Q: What is the target?

A: A histidine kinase from Bradyrhizobium, or possibly one domain of it. The binder is a 93-residue minibinder.

Q: Where on the target does it sit, starting from these sequences?

Target: MNINPASRIIAELRPKYEIKIDLDERCFLFPAGKSVSQLLLLSDGHTILIDAVYPFNQARTPPRLAALDLDDAREFGRRLVEAVHTARTQLVGTNGIRISINVIANGYHLQFGDMNAATELFLGTGCIWRVCQGLLRIVDLIAPIESN

Starting binder: GSALRREAEREADRLLGRQKFRDGFYEAPMRRIFERMIERVVETGSFDREFYREYIREFFEIFADGSDEELAEMYAVYREFRLALARIVERRR

This is the structural model for those sequences.
Amino acid sequence: MNINPASRIIAELRPKYEIKIDLDERCFLFPAGKSVSQLLLLSDGHTILIDAVYPFNQARTPPRLAALDLDDAREFGRRLVEAVHTARTQLVGTNGIRISINVIANGYHLQFGDMNAATELFLGTGCIWRVCQGLLRIVDLIAPIESN
Amino acid sequence: GSALRREAEREADRLLGRQKFRDGFYEAPMRRIFERMIERVVETGSFDREFYREYIREFFEIFADGSDEELAEMYAVYREFRLALARIVERRR
Repeated sequence: MNINPASRIIAELRPKYEIKIDLDERCFLFPAGKSVSQLLLLSDGHTILIDAVYPFNQARTPPRLAALDLDDAREFGRRLVEAVHTARTQLVGTNGIRISINVIANGYHLQFGDMNAATELFLGTGCIWRVCQGLLRIVDLIAPIESN
Repeated sequence: GSALRREAEREADRLLGRQKFRDGFYEAPMRRIFERMIERVVETGSFDREFYREYIREFFEIFADGSDEELAEMYAVYREFRLALARIVERRR
């Protein structure tokens, strides 16, 4: 059995930081086809894990969307802002991580992974800024800019 | 009339025939999206990332007013067809 990188990271992560991002009703995840009520950001100071949380205790283990290093998390936050500002598709990616942010009629479509095997998250229009804020907050907790 | 078109049309029929769209309300718009995707693939011989994004946008232009549960069910059918069409194109390259 092959262990994907996100699963291996979960088994080893001892979180020091946790941020919960509340989402509205227009947030749902595929292939599961379920509403998502929160994103949970967890970090040990090196890796940031992004988990989707279903409402009403529908799953014991949150589905893992991504495992990002600080640079990718910072880029993801920046690209979310760019998607809102320009109304144009944004791509986030370094080795092994690929996220596309697509602008749609009533919100945003996020794809984690390759087009044909991706986990897909739909965010209602009101959720995008909450996601961006959460990403920037957890990055700042881990590596504040003044420590430069 | 190509073999690609016929295979894609059979898959579209299979997926739409399995789904109980609310009294058929969404079936016709979904079939129209599938037909447009097939026509574009037949004409171009490819299914790339730009076409992929355009069809996601079109889906939400048509189905934006559905409930979360309806949207999730409808998108699952659309996604399955999108993936099937991609596989059909790859096999015929």

A: Its third and fourth helices lie against target strands bearing Phe28, Phe30, Glu120 and Phe122, and against nearby loops. All structures and binding effects here are computed, not measured in a laboratory.

Q: In the first trial, tell me plainly whether tyrosine in place of binder Phe47, with lysine in place of Tyr52, is predicted to help or harm binding.

A: It helps, and this becomes the working design. On the third helix, Lys52 keeps the hydrogen bond to target Gln111 but stops resting on Met115. Tyr47, in a loop, has no lasting contact. Binder Arg49 gains a salt bridge to target Asp114, but neither replacement can be credited alone.

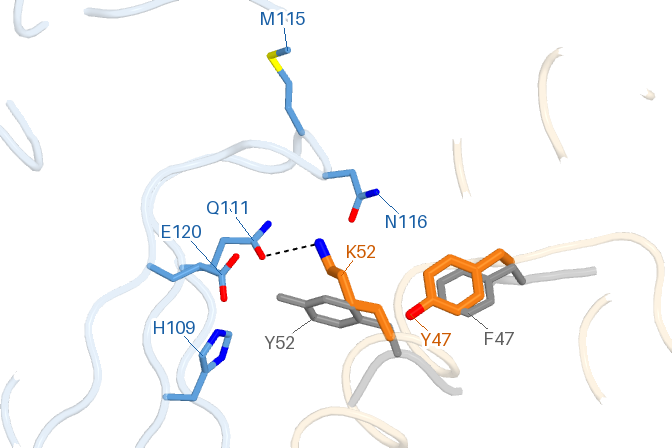
Lysine in place of Tyr52 and tyrosine in place of Phe47 near target Gln111 and Met115, with old side chains gray, new ones orange and target residues blue. These views use one predicted model apiece and draw its polar contacts as dashes; the text follows the consensus of the predictions, so the two can differ.

Q: Is predicted binding lower or higher with lysine in place of Arg53, threonine in place of Ile56, valine in place of Glu61 and histidine in place of Leu83?

A: Much lower. Arg53 lies against target Thr89 and Asn102, Ile56 against His109, and Leu83 against Asn116 and Ala117, while Glu61 only grazes Ala105. The variant cannot be placed reliably, so the cause is unclear.

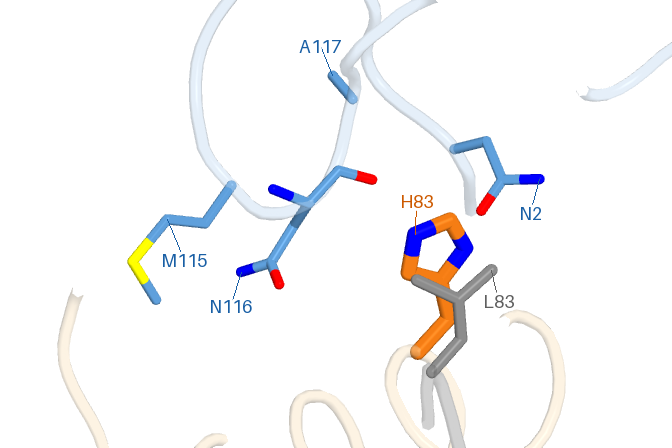
Histidine in place of Leu83, near target Met115, Asn116 and Ala117.

Q: Does isoleucine in place of Ala72, on the fourth helix, enhance predicted binding?

A: Yes, greatly, and it joins the working design. Alanine reaches only target Phe28, whereas isoleucine also covers Phe30 and Gly33. The larger, branched side chain probably fills empty space against this nonpolar patch.

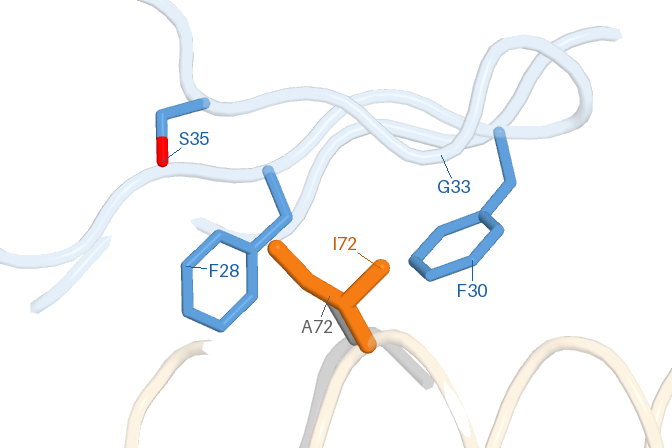
Isoleucine in place of Ala72, beside target Phe28, Phe30 and Gly33.

Q: Could tyrosine in place of Leu83, further along that helix, boost binding?

A: No, it is predicted to reduce it. Leucine nestles against target Asn116 and Ala117, while tyrosine merely brushes nearby residues. The rigid ring seems a poorer fit for this loop.

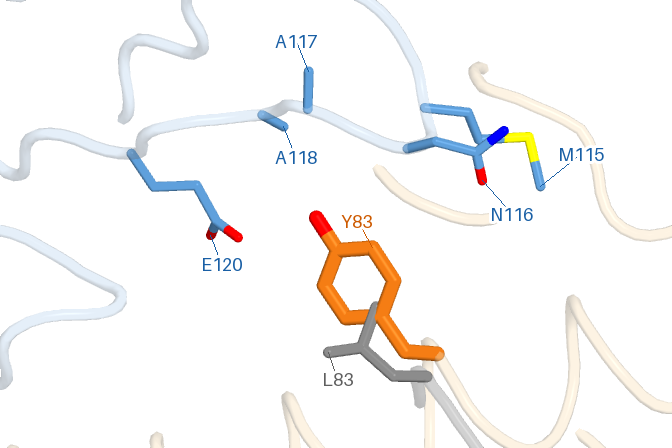
Tyrosine in place of Leu83, near target Met115, Asn116 and Ala117.

Q: Do lysine in place of Arg53, phenylalanine in place of Ile72, methionine in place of Arg82 and glutamate in place of Ala86 help or harm?

A: They harm predicted binding badly. Phe72 keeps the same partners, Lys53 loses a backbone hydrogen bond with target Asn102, and Glu86 hardly engages. Met82 gives up arginine's hydrogen bonds to target Asn116 and salt bridge to Glu120, a plausible but unisolated cause.

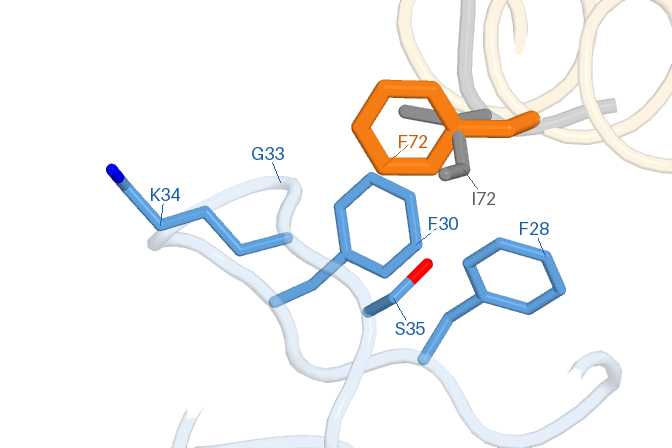
Phenylalanine in place of Ile72, beside target Phe28, Phe30 and Gly33.

Q: Is binding lower or higher with tyrosine in place of Arg79, on the fourth helix?

A: Lower, by prediction. Tyrosine keeps arginine's hydrogen bonds to the backbone of target Ala117 and Ala118 and adds packing on Phe30. Being neutral, it loses the Glu120 salt bridge, which the extra packing apparently cannot repay.

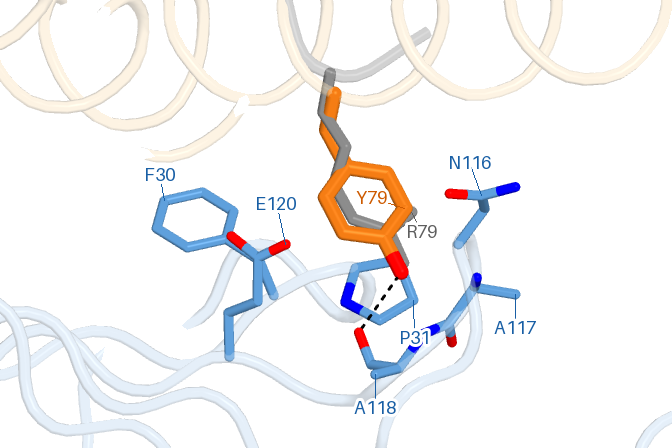
Tyrosine in place of Arg79, among target Phe30, Ala117, Ala118 and Glu120.

Q: Does the variant with alanine in place of Thr44 and glutamine in place of Arg49 enhance binding?

A: No, predicted binding is about level, so the working design stands. Position 44 stays out of the interface. Gln49 trades contact with target Ile97 and the Asp114 salt bridge for hydrogen bonds to Gln111 and the Asp114 backbone, seemingly an even exchange.

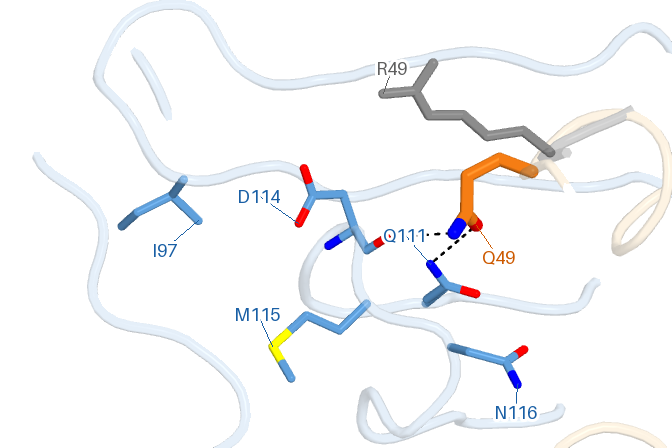
Glutamine in place of Arg49, near target Ile97, Gln111 and Asp114.

Q: Could leucine in place of Tyr47, tyrosine in place of Arg49, phenylalanine in place of Arg57 and valine in place of Leu71 boost binding?

A: No, predicted binding drops sharply. Tyr49 leaves target Asp114 for Thr89, Leu91, Ser100 and Asn102. Phe57 settles on Ile104, Val71 still meets Phe28, and Leu47 stays peripheral. Binder Arg82 loses its bonds to target Asn116, but no single replacement can be blamed.

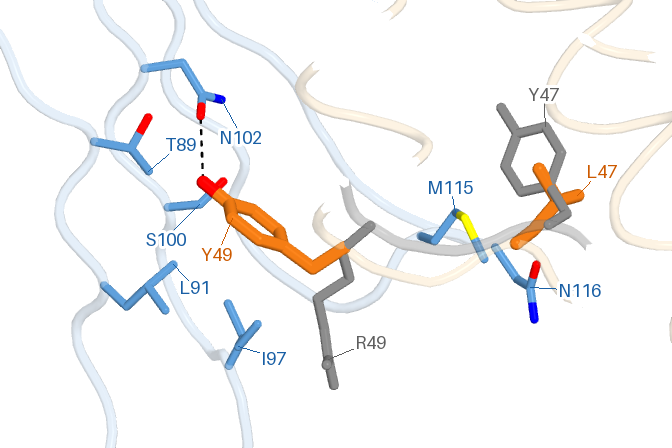
Tyrosine in place of Arg49 and leucine in place of Tyr47, with target Thr89, Leu91, Asn102 and Met115.

Q: Tell me whether glutamine in place of Lys52, with histidine in place of Arg82, helps or harms.

A: It does heavy harm to predicted binding. Gln52 keeps the bond to target Gln111 but moves from Asn116 to Met115. His82 also rests on Met115, abandoning Asn116 and Glu120. Removing positive charges near that glutamate may be the cost.

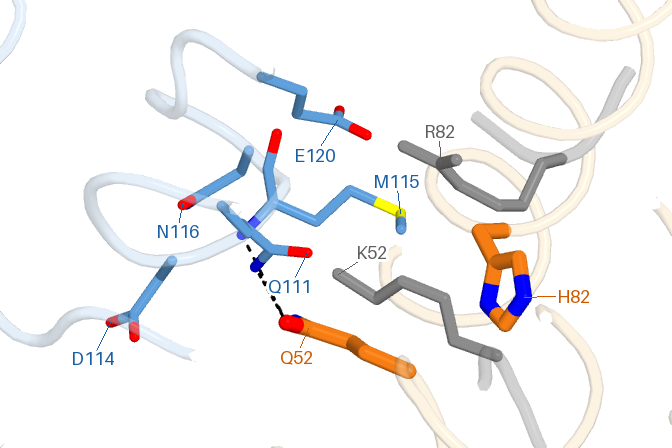
Glutamine in place of Lys52 and histidine in place of Arg82, near target Gln111, Met115, Asn116 and Glu120.

Q: Is predicted binding lower or higher with histidine in place of Gly66 and lysine in place of Arg79?

A: Far lower. The binder loop at 66 loses its backbone hydrogen bond to target Arg26. Lys79 retains Glu120 and Ala118 but lets go of Pro31 and Ala117. Either replacement could be responsible.

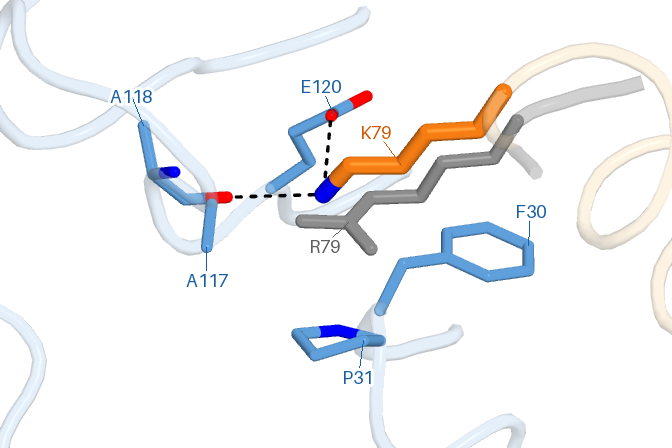
Lysine in place of Arg79, near target Pro31, Ala117, Ala118 and Glu120.

Q: Does glutamine in place of Arg79 enhance binding?

A: No, the predicted loss is large. Glutamine touches target Phe30 and hydrogen-bonds to Glu120, but the salt bridge and the bonds to the Ala117 and Ala118 backbone vanish. It probably lacks both reach and charge.

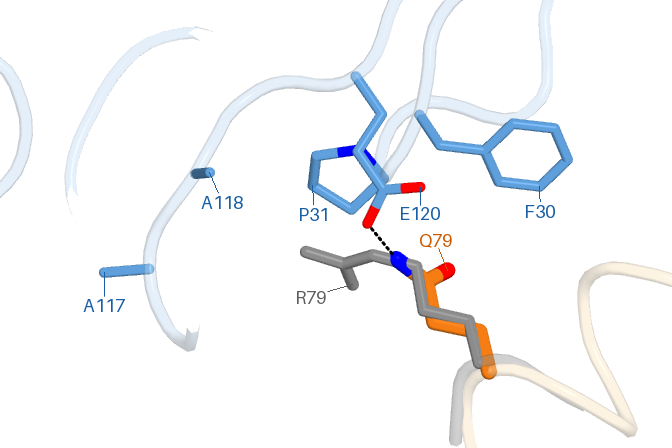
Glutamine in place of Arg79, beside target Phe30 and Glu120.

Q: Could leucine in place of Ala86, late in the fourth helix, boost binding?

A: No, it is expected to weaken it. Like alanine, leucine only skims the target near Asn116. Binder Arg49 loses target Ile97 and Asp114, but the local contacts do not explain why.

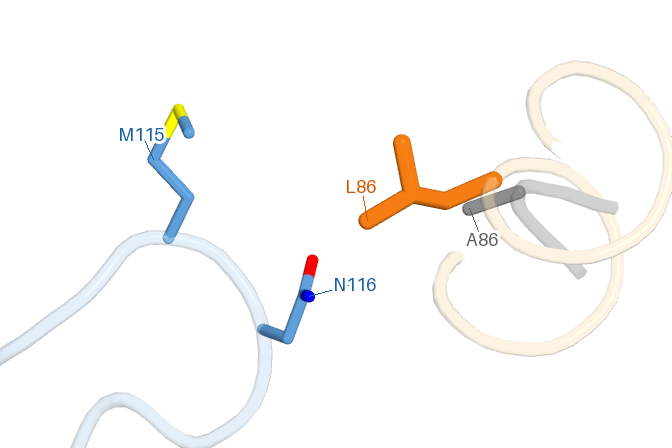
Leucine in place of Ala86, near target Met115 and Asn116.

Q: Does glutamate in place of Arg79 help or harm?

A: It harms predicted binding severely, leaving no trustworthy pose. Arginine pairs with target Glu120, so a negative charge here would presumably be repelled.

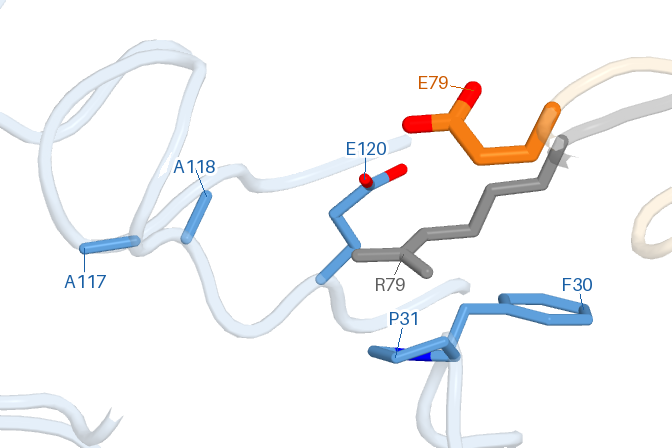
Glutamate in place of Arg79, with target Ala117, Ala118 and Glu120.

Q: Is binding lower or higher with glutamate in place of Arg49 and lysine in place of Arg53?

A: Lower, in the prediction. Lys53 preserves arginine's contacts with target Thr89 and Asn102. Glu49 leaves Ile97 and Asp114 for Met115, so suspicion falls on the charge reversal near that aspartate, though it is not tested alone.

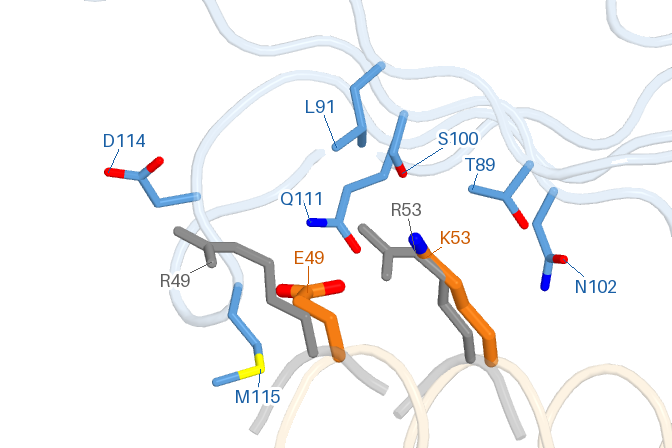
Lysine in place of Arg53 and glutamate in place of Arg49, near target Thr89, Asn102, Asp114 and Met115.

Q: Does phenylalanine in place of Leu71, on the fourth helix, enhance binding?

A: No, it greatly reduces predicted binding. The ring keeps target Phe28 and adds Phe122, but binder Phe60 loses Phe122, and binder Gly66 loses its bond to target Arg26. The extra bulk appears to displace its neighbours.

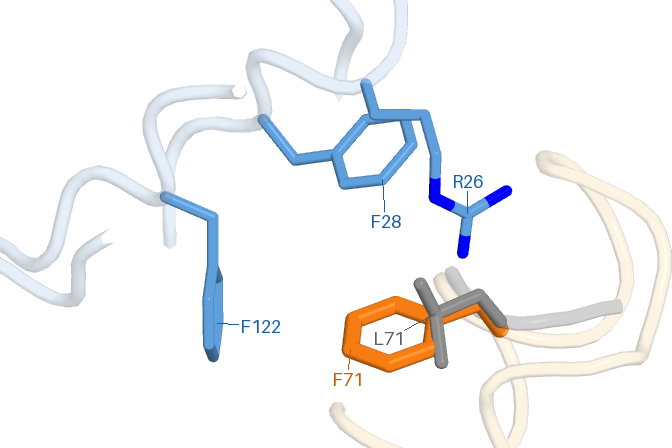
Phenylalanine in place of Leu71, beside target Arg26, Phe28 and Phe122.

Q: Could methionine in place of Ile72, with arginine in place of Leu83, boost binding?

A: No, a steep fall is predicted. Met72 keeps target Phe28 and Phe30 but swaps Gly33 for Lys34. Arg83 exchanges packing on Asn116 and Ala117 for a hydrogen bond to the Asn116 backbone. Either flexible chain may fit less snugly.

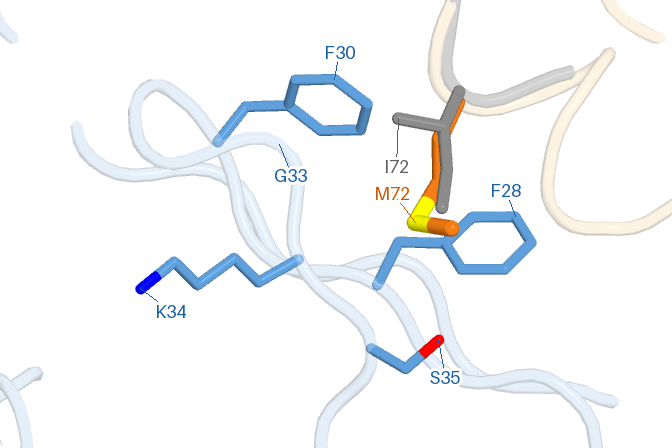
Methionine in place of Ile72, beside target Phe28, Phe30, Gly33 and Lys34.

Q: Do glutamine in place of Arg49, asparagine in place of Arg53, valine in place of Ile56 and glutamine in place of Asp68 help or harm?

A: They help predicted binding, and all enter the working design. Gln68, on the fourth helix, trades a salt bridge with target Arg26 for hydrogen bonds to Ser35 and the backbone of Glu25 and Cys27. Gln49 exchanges Asp114 for Gln111, Asn53 leaves Thr89 and bonds to Ser100, and Val56 still meets His109. Binder Lys52 now pairs with target Glu120. Amides can both donate and accept hydrogen bonds, which may suit these polar edges, but the credit belongs to the set.

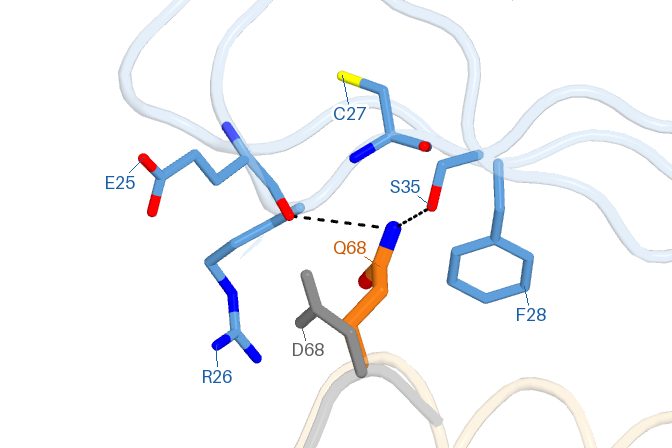
Glutamine in place of Asp68, among target Glu25, Arg26, Cys27 and Ser35.

Q: Is predicted binding lower or higher with phenylalanine in place of Tyr47, asparagine in place of Gln49, tryptophan in place of Ala64 and phenylalanine in place of Leu71?

A: Much lower. Phe47 keeps target Met115, while the shorter Asn49 holds Gln111 but loses Ile97 and Met115. Trp64, in a loop, adds packing on Arg26, Phe28 and Asn106. Phe71 again reaches Phe122, and its poor result alone makes it a suspect.

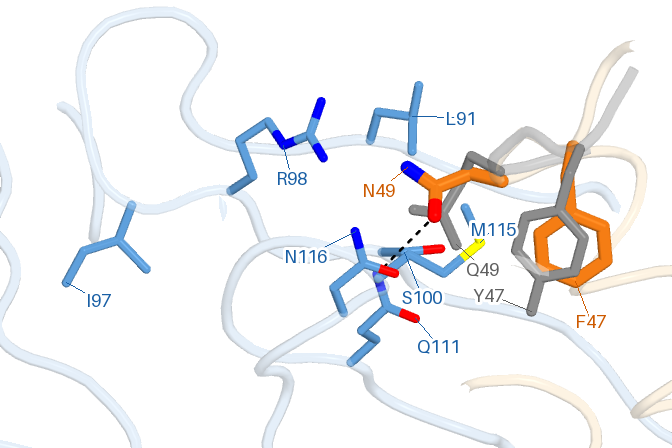
Asparagine in place of Gln49 and phenylalanine in place of Tyr47, near target Ile97, Gln111 and Met115.

Q: Which design comes out best overall?

A: The one carrying Tyr47, Gln49, Lys52, Asn53, Val56, Gln68 and Ile72. It is predicted to bind far better than the start, with a confidently modelled interface.

Final binder: GSALRREAEREADRLLGRQKFRDGFYEAPMRRIFERMIERVVETGSYDQEFKNEYVREFFEIFADGSQEELIEMYAVYREFRLALARIVERRR

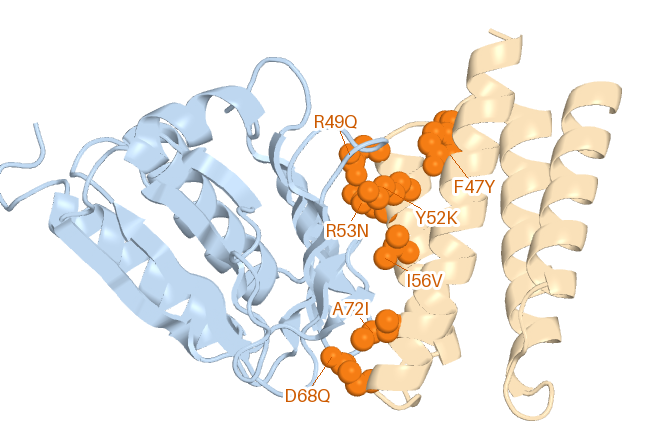
The final complex, with the target pale blue, the binder pale orange and side chains that differ from the start as orange spheres.

Q: What does this target want from a binder?

A: The predictions favor a closely fitted nonpolar core, with binder Phe60, Leu71, Ile72 and Tyr75 covering target Phe28, Phe30 and Phe122. Isoleucine at 72 is the clearest single gain. Around target Glu120 they favor positive side chains, above all Arg79, supported by Arg82 and Lys52. At the polar edges they favor amides at 49, 53 and 68, at least as a set with Val56, and leucine suits 83.

They disfavor a ring at 71 or 83, leucine at 86, and every tested substitute for Arg79. An added contact is no guarantee of a predicted gain, especially when it costs a neighbour its own.